The binder covered a surface of the bacterial UPF0231 protein SO_3983 where helices, strands and loops meet. Along it lay a strand with backbone groups free to form hydrogen bonds, a group of mostly acidic side chains, and a stretch rich in leucines and aromatic rings.

Target sequence: MEYEFRRNSLTGTFLASFSMDHEVLGQWFSEELGPELAKIQQVLDIIKEIQSGKRDSWRLIGKDFSLDLDEEQARIYANALGFEQDYELEEAMSLYDAESEAYCGLEDLEEALLSWYKFVQKGL

The starting design was a helical minibinder of 87 residues: SAREEAERRVEELLDMVEELLEEVREIFAGPFTEETVREARRNLREARVFLKVIERNPELRGALTPELARRYGEAYEEYEAYKRILQ

Structure prediction before any mutation:
């Protein structure tokens, strides 16, 4: 799992891009975590609780992307689009791909979150 | 007819894409904030889904009149331009 962090000078936002098979993590980092150091730390603390056996699982529902953590892995996914019920979306359901969902190990996610924390902190 | 229904469906999808892009255009006309940038990205993601529905459905793609095809092409170009700016 490879990633790159940068700042968009026009919008002033911090951006994360992840390699193939993990693209949705970039959107989750950028749009759901953003520059909120306390929120990044919260997720890091939860990962430690799961790794130590103090917690079995955790879910963070975001506005557009959500995170599921358990003892084995992290799952990041795009939330369902709100127009699906108003339209015949059988073909839209087939449009979910690696950009809509990704899995990684807890240690891989932890390493990326620590790197994001440092990147955001330095840019503040 | 099936043809007329497919044309109506394409028109509805393009109306929604154009509305989403209009909202993005309004965001770009004002100051960027974390919230407005997130809103613009969400609108672009939704617009992309509607564009994909047209692209990947043979019946809808076959229902593109010259005018609907022009609207689709203009919407796709605008979507790509905004996406590139926000990357």
């Amino acid at each position: 799992m490879e990633y790159e962090f940068r700042r968009n000078s026009l919008t002033g936002t911090f951006l994360a891009s992840f390699s193939m098979d993990h693209e949705v993590l970039g959107q989750w980092f950028s749009e759901e975590l953003g520059p909120e150091l306390a929120k990044i730390q919260q997720v890091l603390d939860i990962i430690k609780e799961i790794q130590s056996g103090k917690r079995d699982s955790w879910r963070l529902i975001g506005k557009d992307f959500s995170l599921d953590l358990d003892e084995e892995q992290a799952r990041i996914y795009a939330n369902a689009l709100g127009f699906e019920q108003d339209y015949e979306l059988e073909e839209a359901m087939s449009l979910y791909d690696a950009e809509s969902e990704a899995y990684c190990g807890l240690e891989d996610l932890e390493e990326a979150l620590l790197s994001w924390y440092k990147f955001v902190q330095k840019g503040l | 007819s099936a043809r007329e229904e497919a044309e109506r469906r394409v028109e509805e999808l393009l109306d929604m894409v154009e509305e989403l892009l209009e909202e993005v255009r309004e965001i770009f006309a004002g100051p960027f904030t974390e919230e407005t940038v997130r809103e613009a990205r969400r609108n672009l993601r939704e617009a992309r889904v509607f564009l994909k529905v047209i692209e990947r459905n043979p019946e809808l793609r076959g229902a593109l009149t010259p005018e609907l095809a022009r609207r689709y092409g203009e919407a796709y170009e605008e979507y790509e331009a905004y996406k590139r700016i926000l990357q």

All structures and binding effects described here were computed with a model, and none was measured. Each round edited the template, meaning the best design up to that point, and was judged against it.

At the start, the binder's helix 2 made most of the contacts. Its R38, R41, R42 and R45 faced the region around target E31 and D64, while V49 and F50 rested on target F83. Binder F32, in a loop, lay against target L10 and T11, and the binder's C-terminal end made backbone hydrogen bonds to target R6 and N8.

## Round 1: M16I/F50Y

M16I/F50Y was predicted to be tolerated, and the template stayed as it was. In helix 1, M16 had rested on target Y87, whereas the shorter, branched isoleucine found no steady partner. In helix 2, tyrosine kept an aromatic ring against target F83, as phenylalanine had, which may explain why little changed.

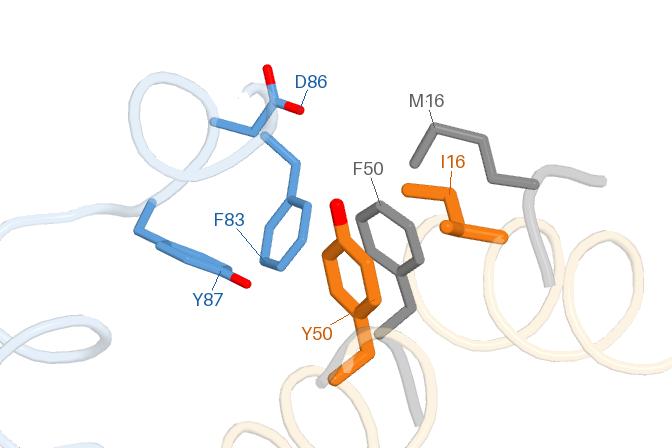
F50Y and M16I beside target F83, D86 and Y87, with old side chains in gray, new ones in orange and target residues in blue. Dashes in these pictures mark polar contacts in a single prediction; the text goes by what most predictions agree on, which may be fewer bonds.

## Round 2: F32P/I85T

F32P/I85T ranked lower and was dropped. F32 had covered target L10 and T11, and I85 in helix 4 had made a backbone hydrogen bond to target N8. The variant could not be placed on the target with confidence, so its contacts are unknown. Proline removes a large ring and constrains the loop, while threonine offers less nonpolar surface than isoleucine; either could have contributed.

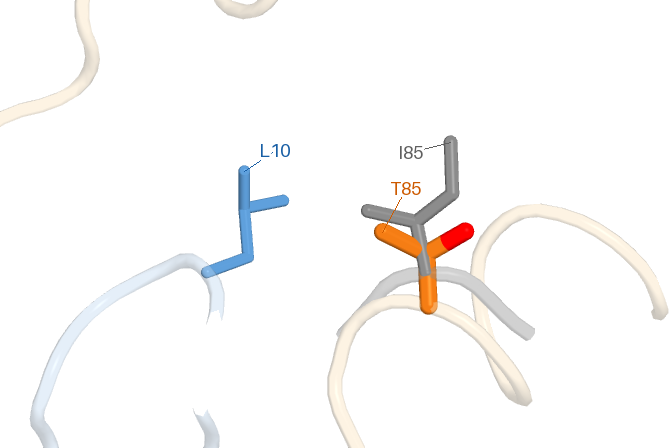
I85T shown with target L10.

## Round 3: R9K/E46K

R9K/E46K was predicted to strengthen binding and became the template. Position 9 in helix 1 stayed at the fringe, near target E88. In helix 2, E46 had only grazed target L81, but K46 lay against both L81 and F83, and binder V49 gained contact with target A92 and Y96. Lysine's long carbon chain can rest on nonpolar groups, and its charge plausibly suits an acidic target, although the two edits were not separated.

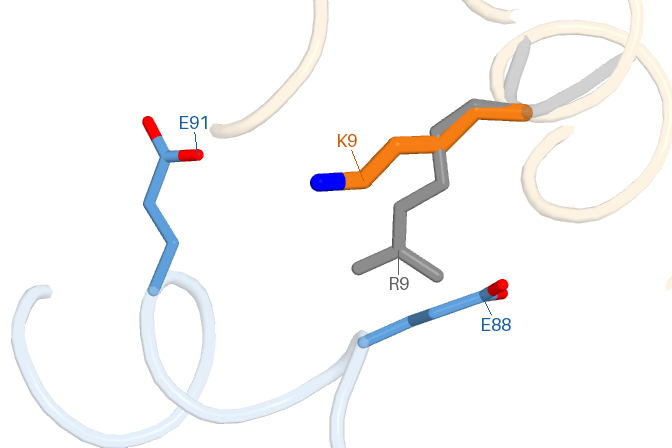
R9K near target E88 and E91, with the old binder laid onto the new pose.

## Round 4: R45K/K46H

R45K/K46H was predicted to be severely damaging and was not kept. R45 had formed salt bridges with target E31 and D64 while leaning on F65, and K46 had covered target L81 and F83. No reliable pose emerged for the variant. Lysine retains arginine's charge but lacks the broad guanidinium group that can span two carboxylates, and histidine is shorter than lysine and mostly uncharged. Both changes may have mattered.

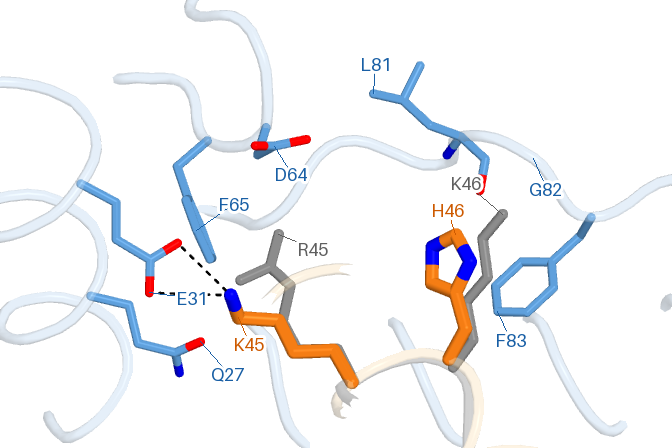
R45K and K46H among target E31, D64, F65, L81 and F83.

## Round 5: V37Q/R38Y

V37Q/R38Y ranked far lower, leaving the template unchanged. In helix 2, V37 had sat on target T11, while R38 had bonded to the backbone of target E31 and paired with D64. The model gave no trustworthy arrangement afterward. Possible causes include putting a longer, polar group in valine's place and exchanging a flexible cation for a bulky neutral ring.

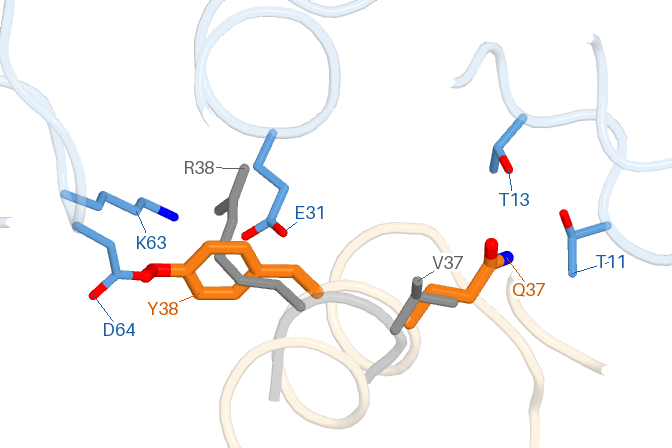
R38Y and V37Q with target T11, T13, E31, K63 and D64.

## Round 6: L86N

L86N was predicted to weaken binding, so leucine stayed. This helix 4 residue had only brushed target N8, T11 and L15, and asparagine kept just the faint contact with L15. Farther away, binder V49 lost target F83 and binder R38 gained a salt bridge with target E32. Such light local contacts explain the result poorly; leucine may have helped hold the end of the helix in place.

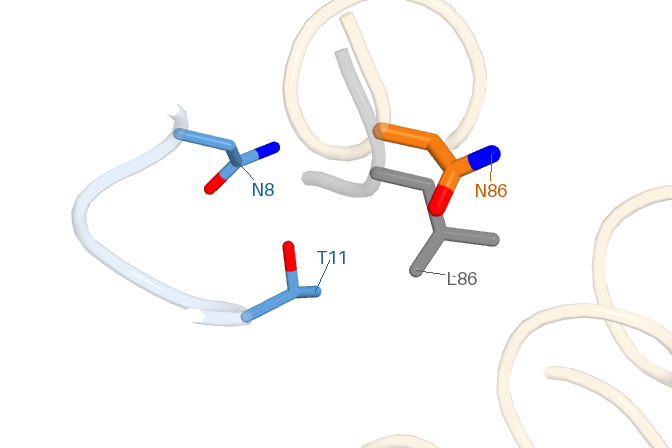
L86N next to target N8 and T11.

## Round 7: E34Q

E34Q was predicted to be advantageous and was carried forward. Near the start of helix 2, E34 had made no lasting contact. Glutamine hydrogen-bonded to the backbone of target S30 and lay against P35. Its amide can donate a hydrogen bond, as a charged glutamate cannot, and it removes a negative charge near an acidic region. This apparently outweighed the loss of binder R38's bond to the target E31 backbone and of binder V53's contacts with target E91 and L95.

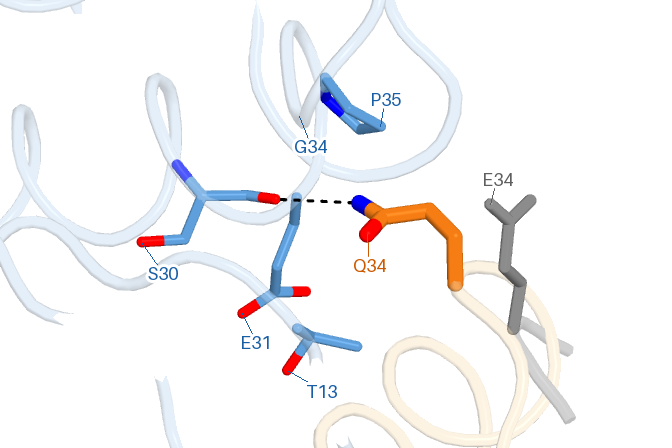
E34Q with target T13, S30, E31, G34 and P35.

## Round 8: F32L/Q87M

F32L/Q87M ranked far lower and was discarded. The smaller leucine still reached target T11 but no longer L10. At the C-terminus, Q87's backbone hydrogen bonds to target R6 and N8 gave way to glancing contacts with R6 and S17. Binder Q34 also lost target S30 and P35. Methionine has the same backbone groups as glutamine, so the missing bonds suggest a shift in position, which either edit could have caused.

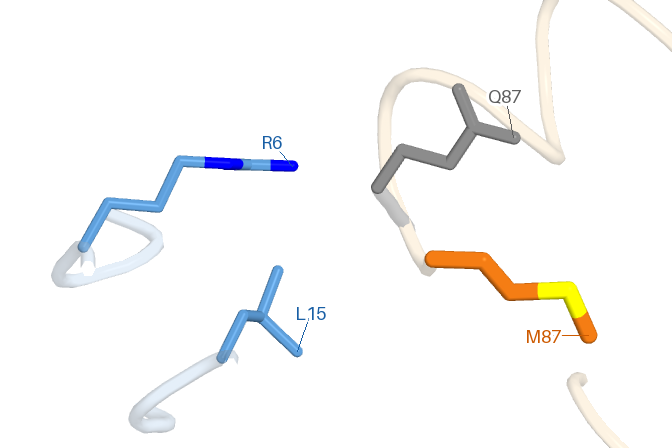
Q87M beside target R6 and L15.

## Round 9: E12R

E12R left the ranking about the same and was not adopted in this round. Glutamate at this helix 1 position had no stable partner, whereas arginine lay on target Y87 and formed a salt bridge with E88. An attractive-looking contact need not pay: salt bridges at the edge of an interface compete with water, which may be why this one added so little.

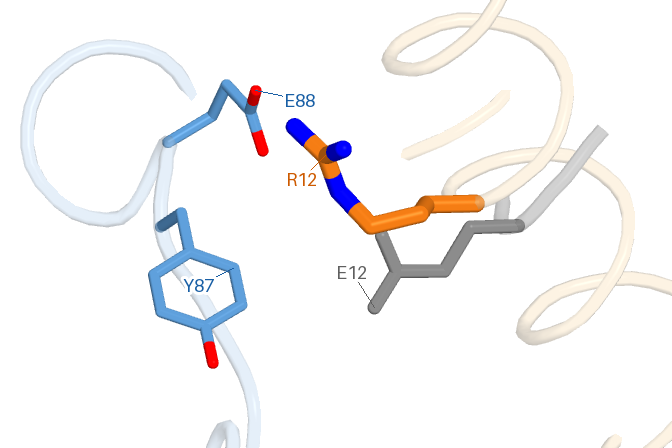
E12R near target Y87 and E88.

## Round 10: R38D

R38D was predicted to be damaging, and arginine was retained. R38 had lain along target E31 and K63 and paired with D64, despite sharing K63's positive charge. Aspartate lost that pairing and put a negative charge beside target E31. The salt bridge from binder E35 to target K63 also disappeared. The acidic neighbors therefore seemed to matter more to position 38 than the nearby lysine did.

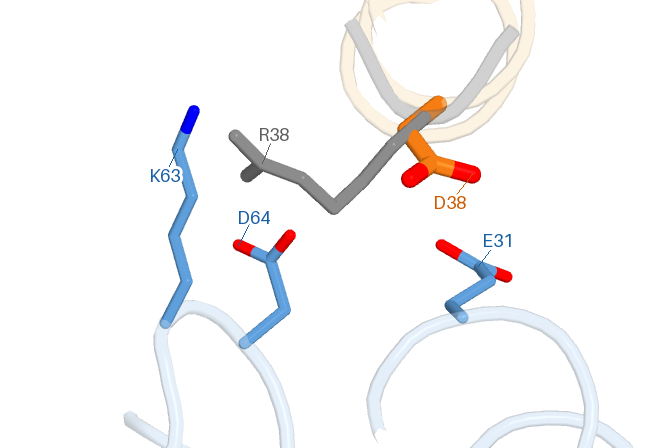
R38D among target E31, K63 and D64.

## Round 11: V49A

V49A was predicted to be tolerated, with no change of template. Valine in helix 2 had touched target F83, while alanine only skimmed target A92. Binder R38 lost its salt bridge with target D64, but R38 and K46 gained hydrogen bonds to the target backbone at E31 and G82, respectively. These adjustments may have offset the smaller nonpolar surface.

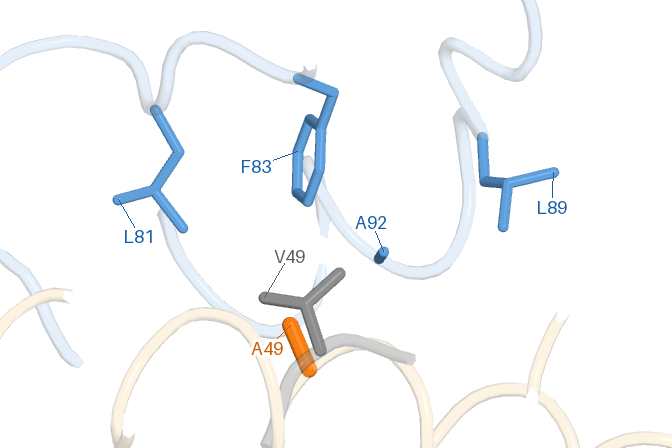
V49A with target L81, F83, L89 and A92.

## Round 12: R45N/R48H

R45N/R48H was predicted to weaken binding greatly and was rejected. The short, neutral asparagine gave up R45's salt bridges with target E31 and D64 and its contact with F65, and merely approached Q27. Position 48, also in helix 2, had no steady contact before or after. The contacts point toward position 45, though the paired edit cannot establish that.

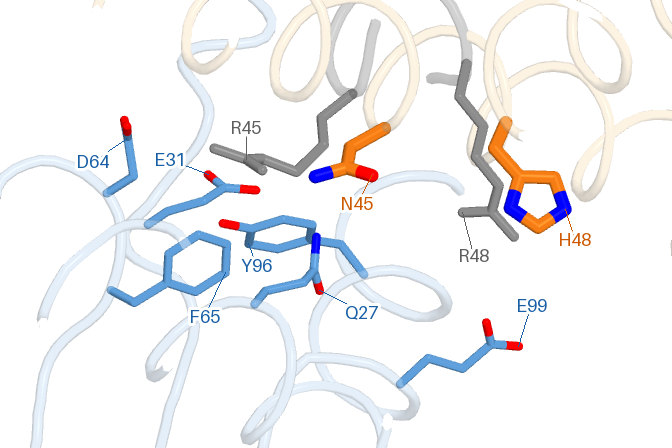
R45N and R48H with target Q27, E31, D64, F65, Y96 and E99.

## Round 13: E35A/L86I

E35A/L86I ranked lower and was set aside. Alanine removed the salt bridge from E35 in helix 2 to target K63, and binder R38 lost its hold on target K63 and D64. Binder K46 also left target F83. Although I86 gained a backbone hydrogen bond to target N8, the disturbed network of charges may have cost more. A penalty from isoleucine's branched shape in helix 4 also remained possible.

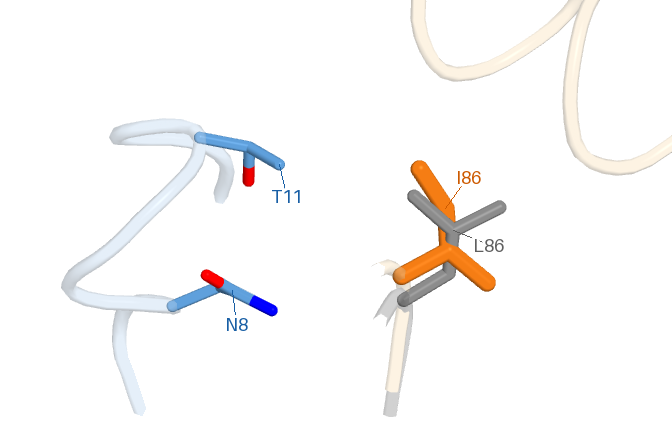
L86I beside target N8 and T11.

## Round 14: E12R/F50L

E12R/F50L ranked higher, and both edits entered the template. R12 formed a salt bridge with target E88, where glutamate had made no steady contact. F50 had touched target F83 and L89; leucine kept F83, and binder M16 now reached that ring too. Because E12R alone had been neutral on the same template, F50L appeared to make the difference, by itself or together with R12. The smaller side chain perhaps let both helices settle around target F83.

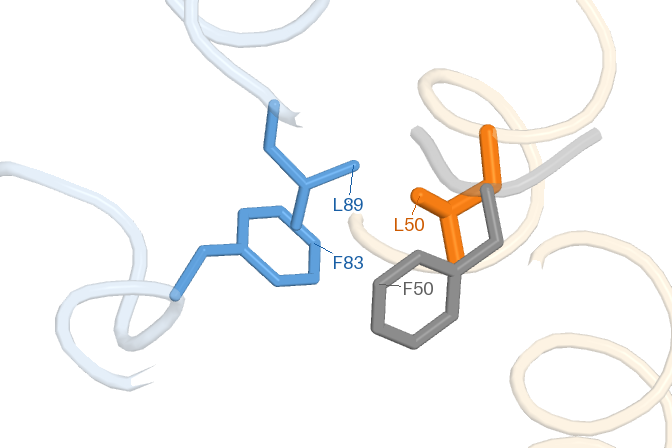
F50L with target F83 and L89.

## Round 15: R12N/R42A

R12N/R42A was predicted to be roughly neutral, and the template kept both arginines. Asparagine lost the salt bridge with target E88, and alanine in helix 2 lost the one with target D64. Binder F32 also slipped off target L10. Neither ion pair seemed essential, possibly because position 12 was peripheral and binder R45 was still available to partner D64.

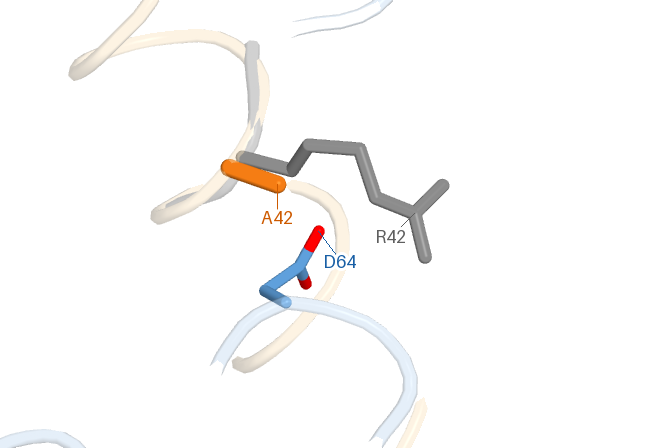
R42A next to target D64.

## Round 16: V37I/R41E

V37I/R41E was predicted to weaken binding and went no further. Valine had contacted target T11 and T13, but the larger isoleucine held only T11. Position 41 still lay against target E31, now with a like charge. Binder F32 and Q34 lost target L10 and P35, respectively. Charge repulsion is a plausible cause, though a poorer fit at position 37 could have contributed.

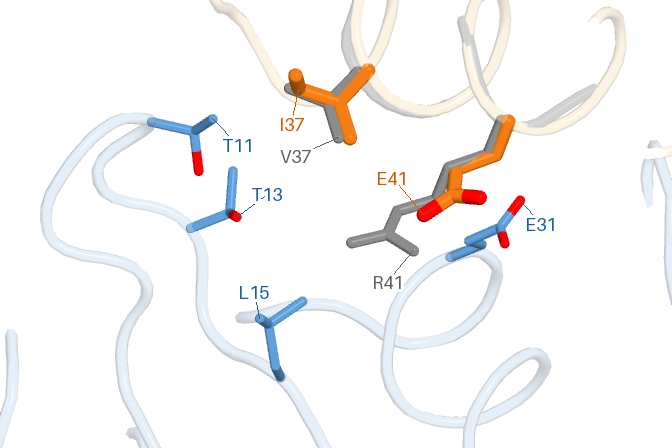
V37I and R41E with target T11, T13, L15 and E31.

## Round 17: R41A/V53Y

R41A/V53Y ranked about level with the template, which was retained. Alanine gave up most of R41's contact with target E31. Farther along helix 2, tyrosine kept valine's contacts with target E91 and A92 and added L89, while binder K46 gained contact with target L81. A loss and a gain may have cancelled, or both positions may simply have been permissive.

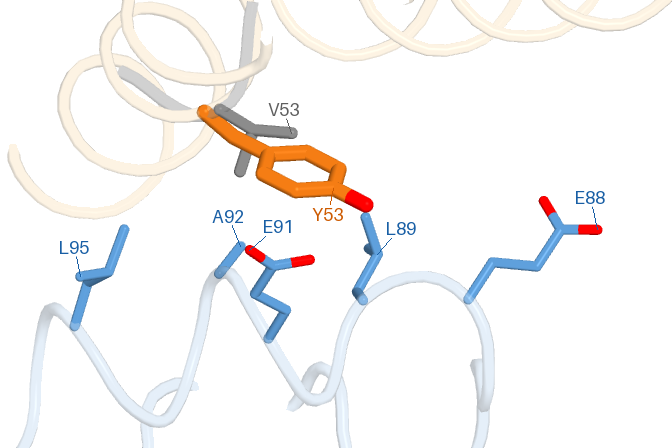
V53Y among target E88, L89, E91, A92 and L95.

## Round 18: Q34N/R45H

Q34N/R45H was predicted to be highly damaging and was not carried forward. Asparagine, one carbon shorter than glutamine, lost the contacts with target S30 and P35. Histidine stayed on target F65 and hydrogen-bonded to Q27, but lost Y96 and the salt bridges with E31 and D64. New polar contacts from binder R12, R38 and R41 evidently did not compensate. Both edits shortened a side chain with specific partners, so either could have driven the drop.

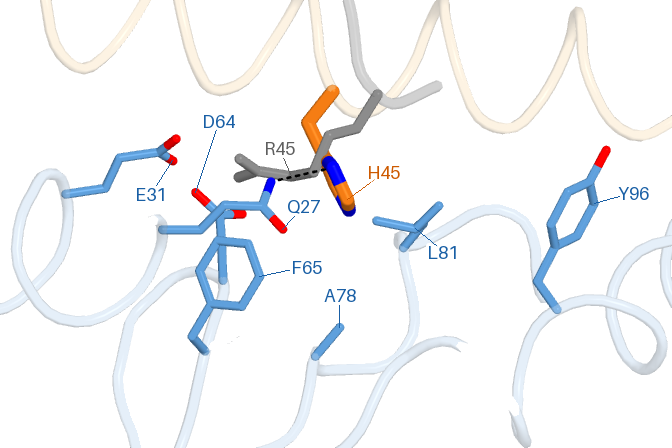
R45H with target Q27, E31, D64, F65 and Y96.

## What the predictions favor

The best design overall was the template from round 14, which carried R9K/E12R/E34Q/E46K/F50L and ranked far higher than the start, with a confidently predicted interface.

Its sequence: SAREEAERKVERLLDMVEELLEEVREIFAGPFTQETVREARRNLRKARVLLKVIERNPELRGALTPELARRYGEAYEEYEAYKRILQ

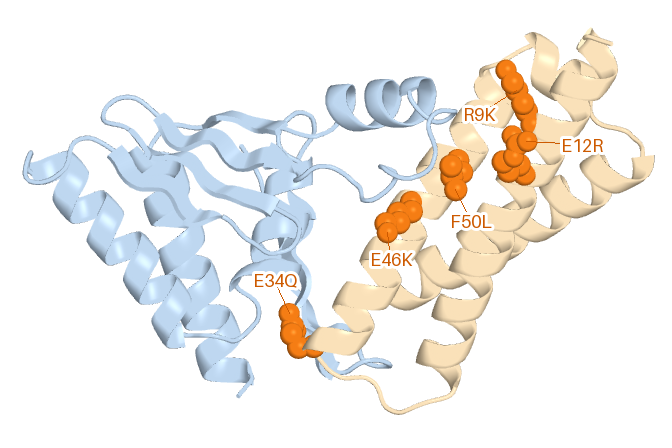
The whole final complex, with the target in pale blue, the binder in pale orange and side chains that differ from the start as orange spheres.

The predictions favored a binder whose helix 2 presents long, positive side chains to target E31 and D64. Arginine at binder position 45 reached both acids and lay on target F65 and Y96. Every variant replacing it ranked far lower, even with lysine, although each carried a second edit. Arginine was also preferred to aspartate at 38. Nearby, glutamine was favored at 34 to bond to the target backbone, and the best design kept glutamate at 35 opposite target K63 and a compact valine at 37.

Around target F83, the favored combination was lysine at binder position 46 and leucine at 50. Near target R6 to T11, it was phenylalanine at binder position 32 and an unchanged I85, L86 and Q87, with backbone bonds to the target strand. Binder positions 12, 16, 41, 42, 49 and 53 accepted at least some substitutions, even ones that altered their contacts.

The predictions argued against acidic side chains facing target E31, shorter replacements for binder R45, asparagine at binder position 86, and disturbing the binder's F32 loop and C-terminal end together.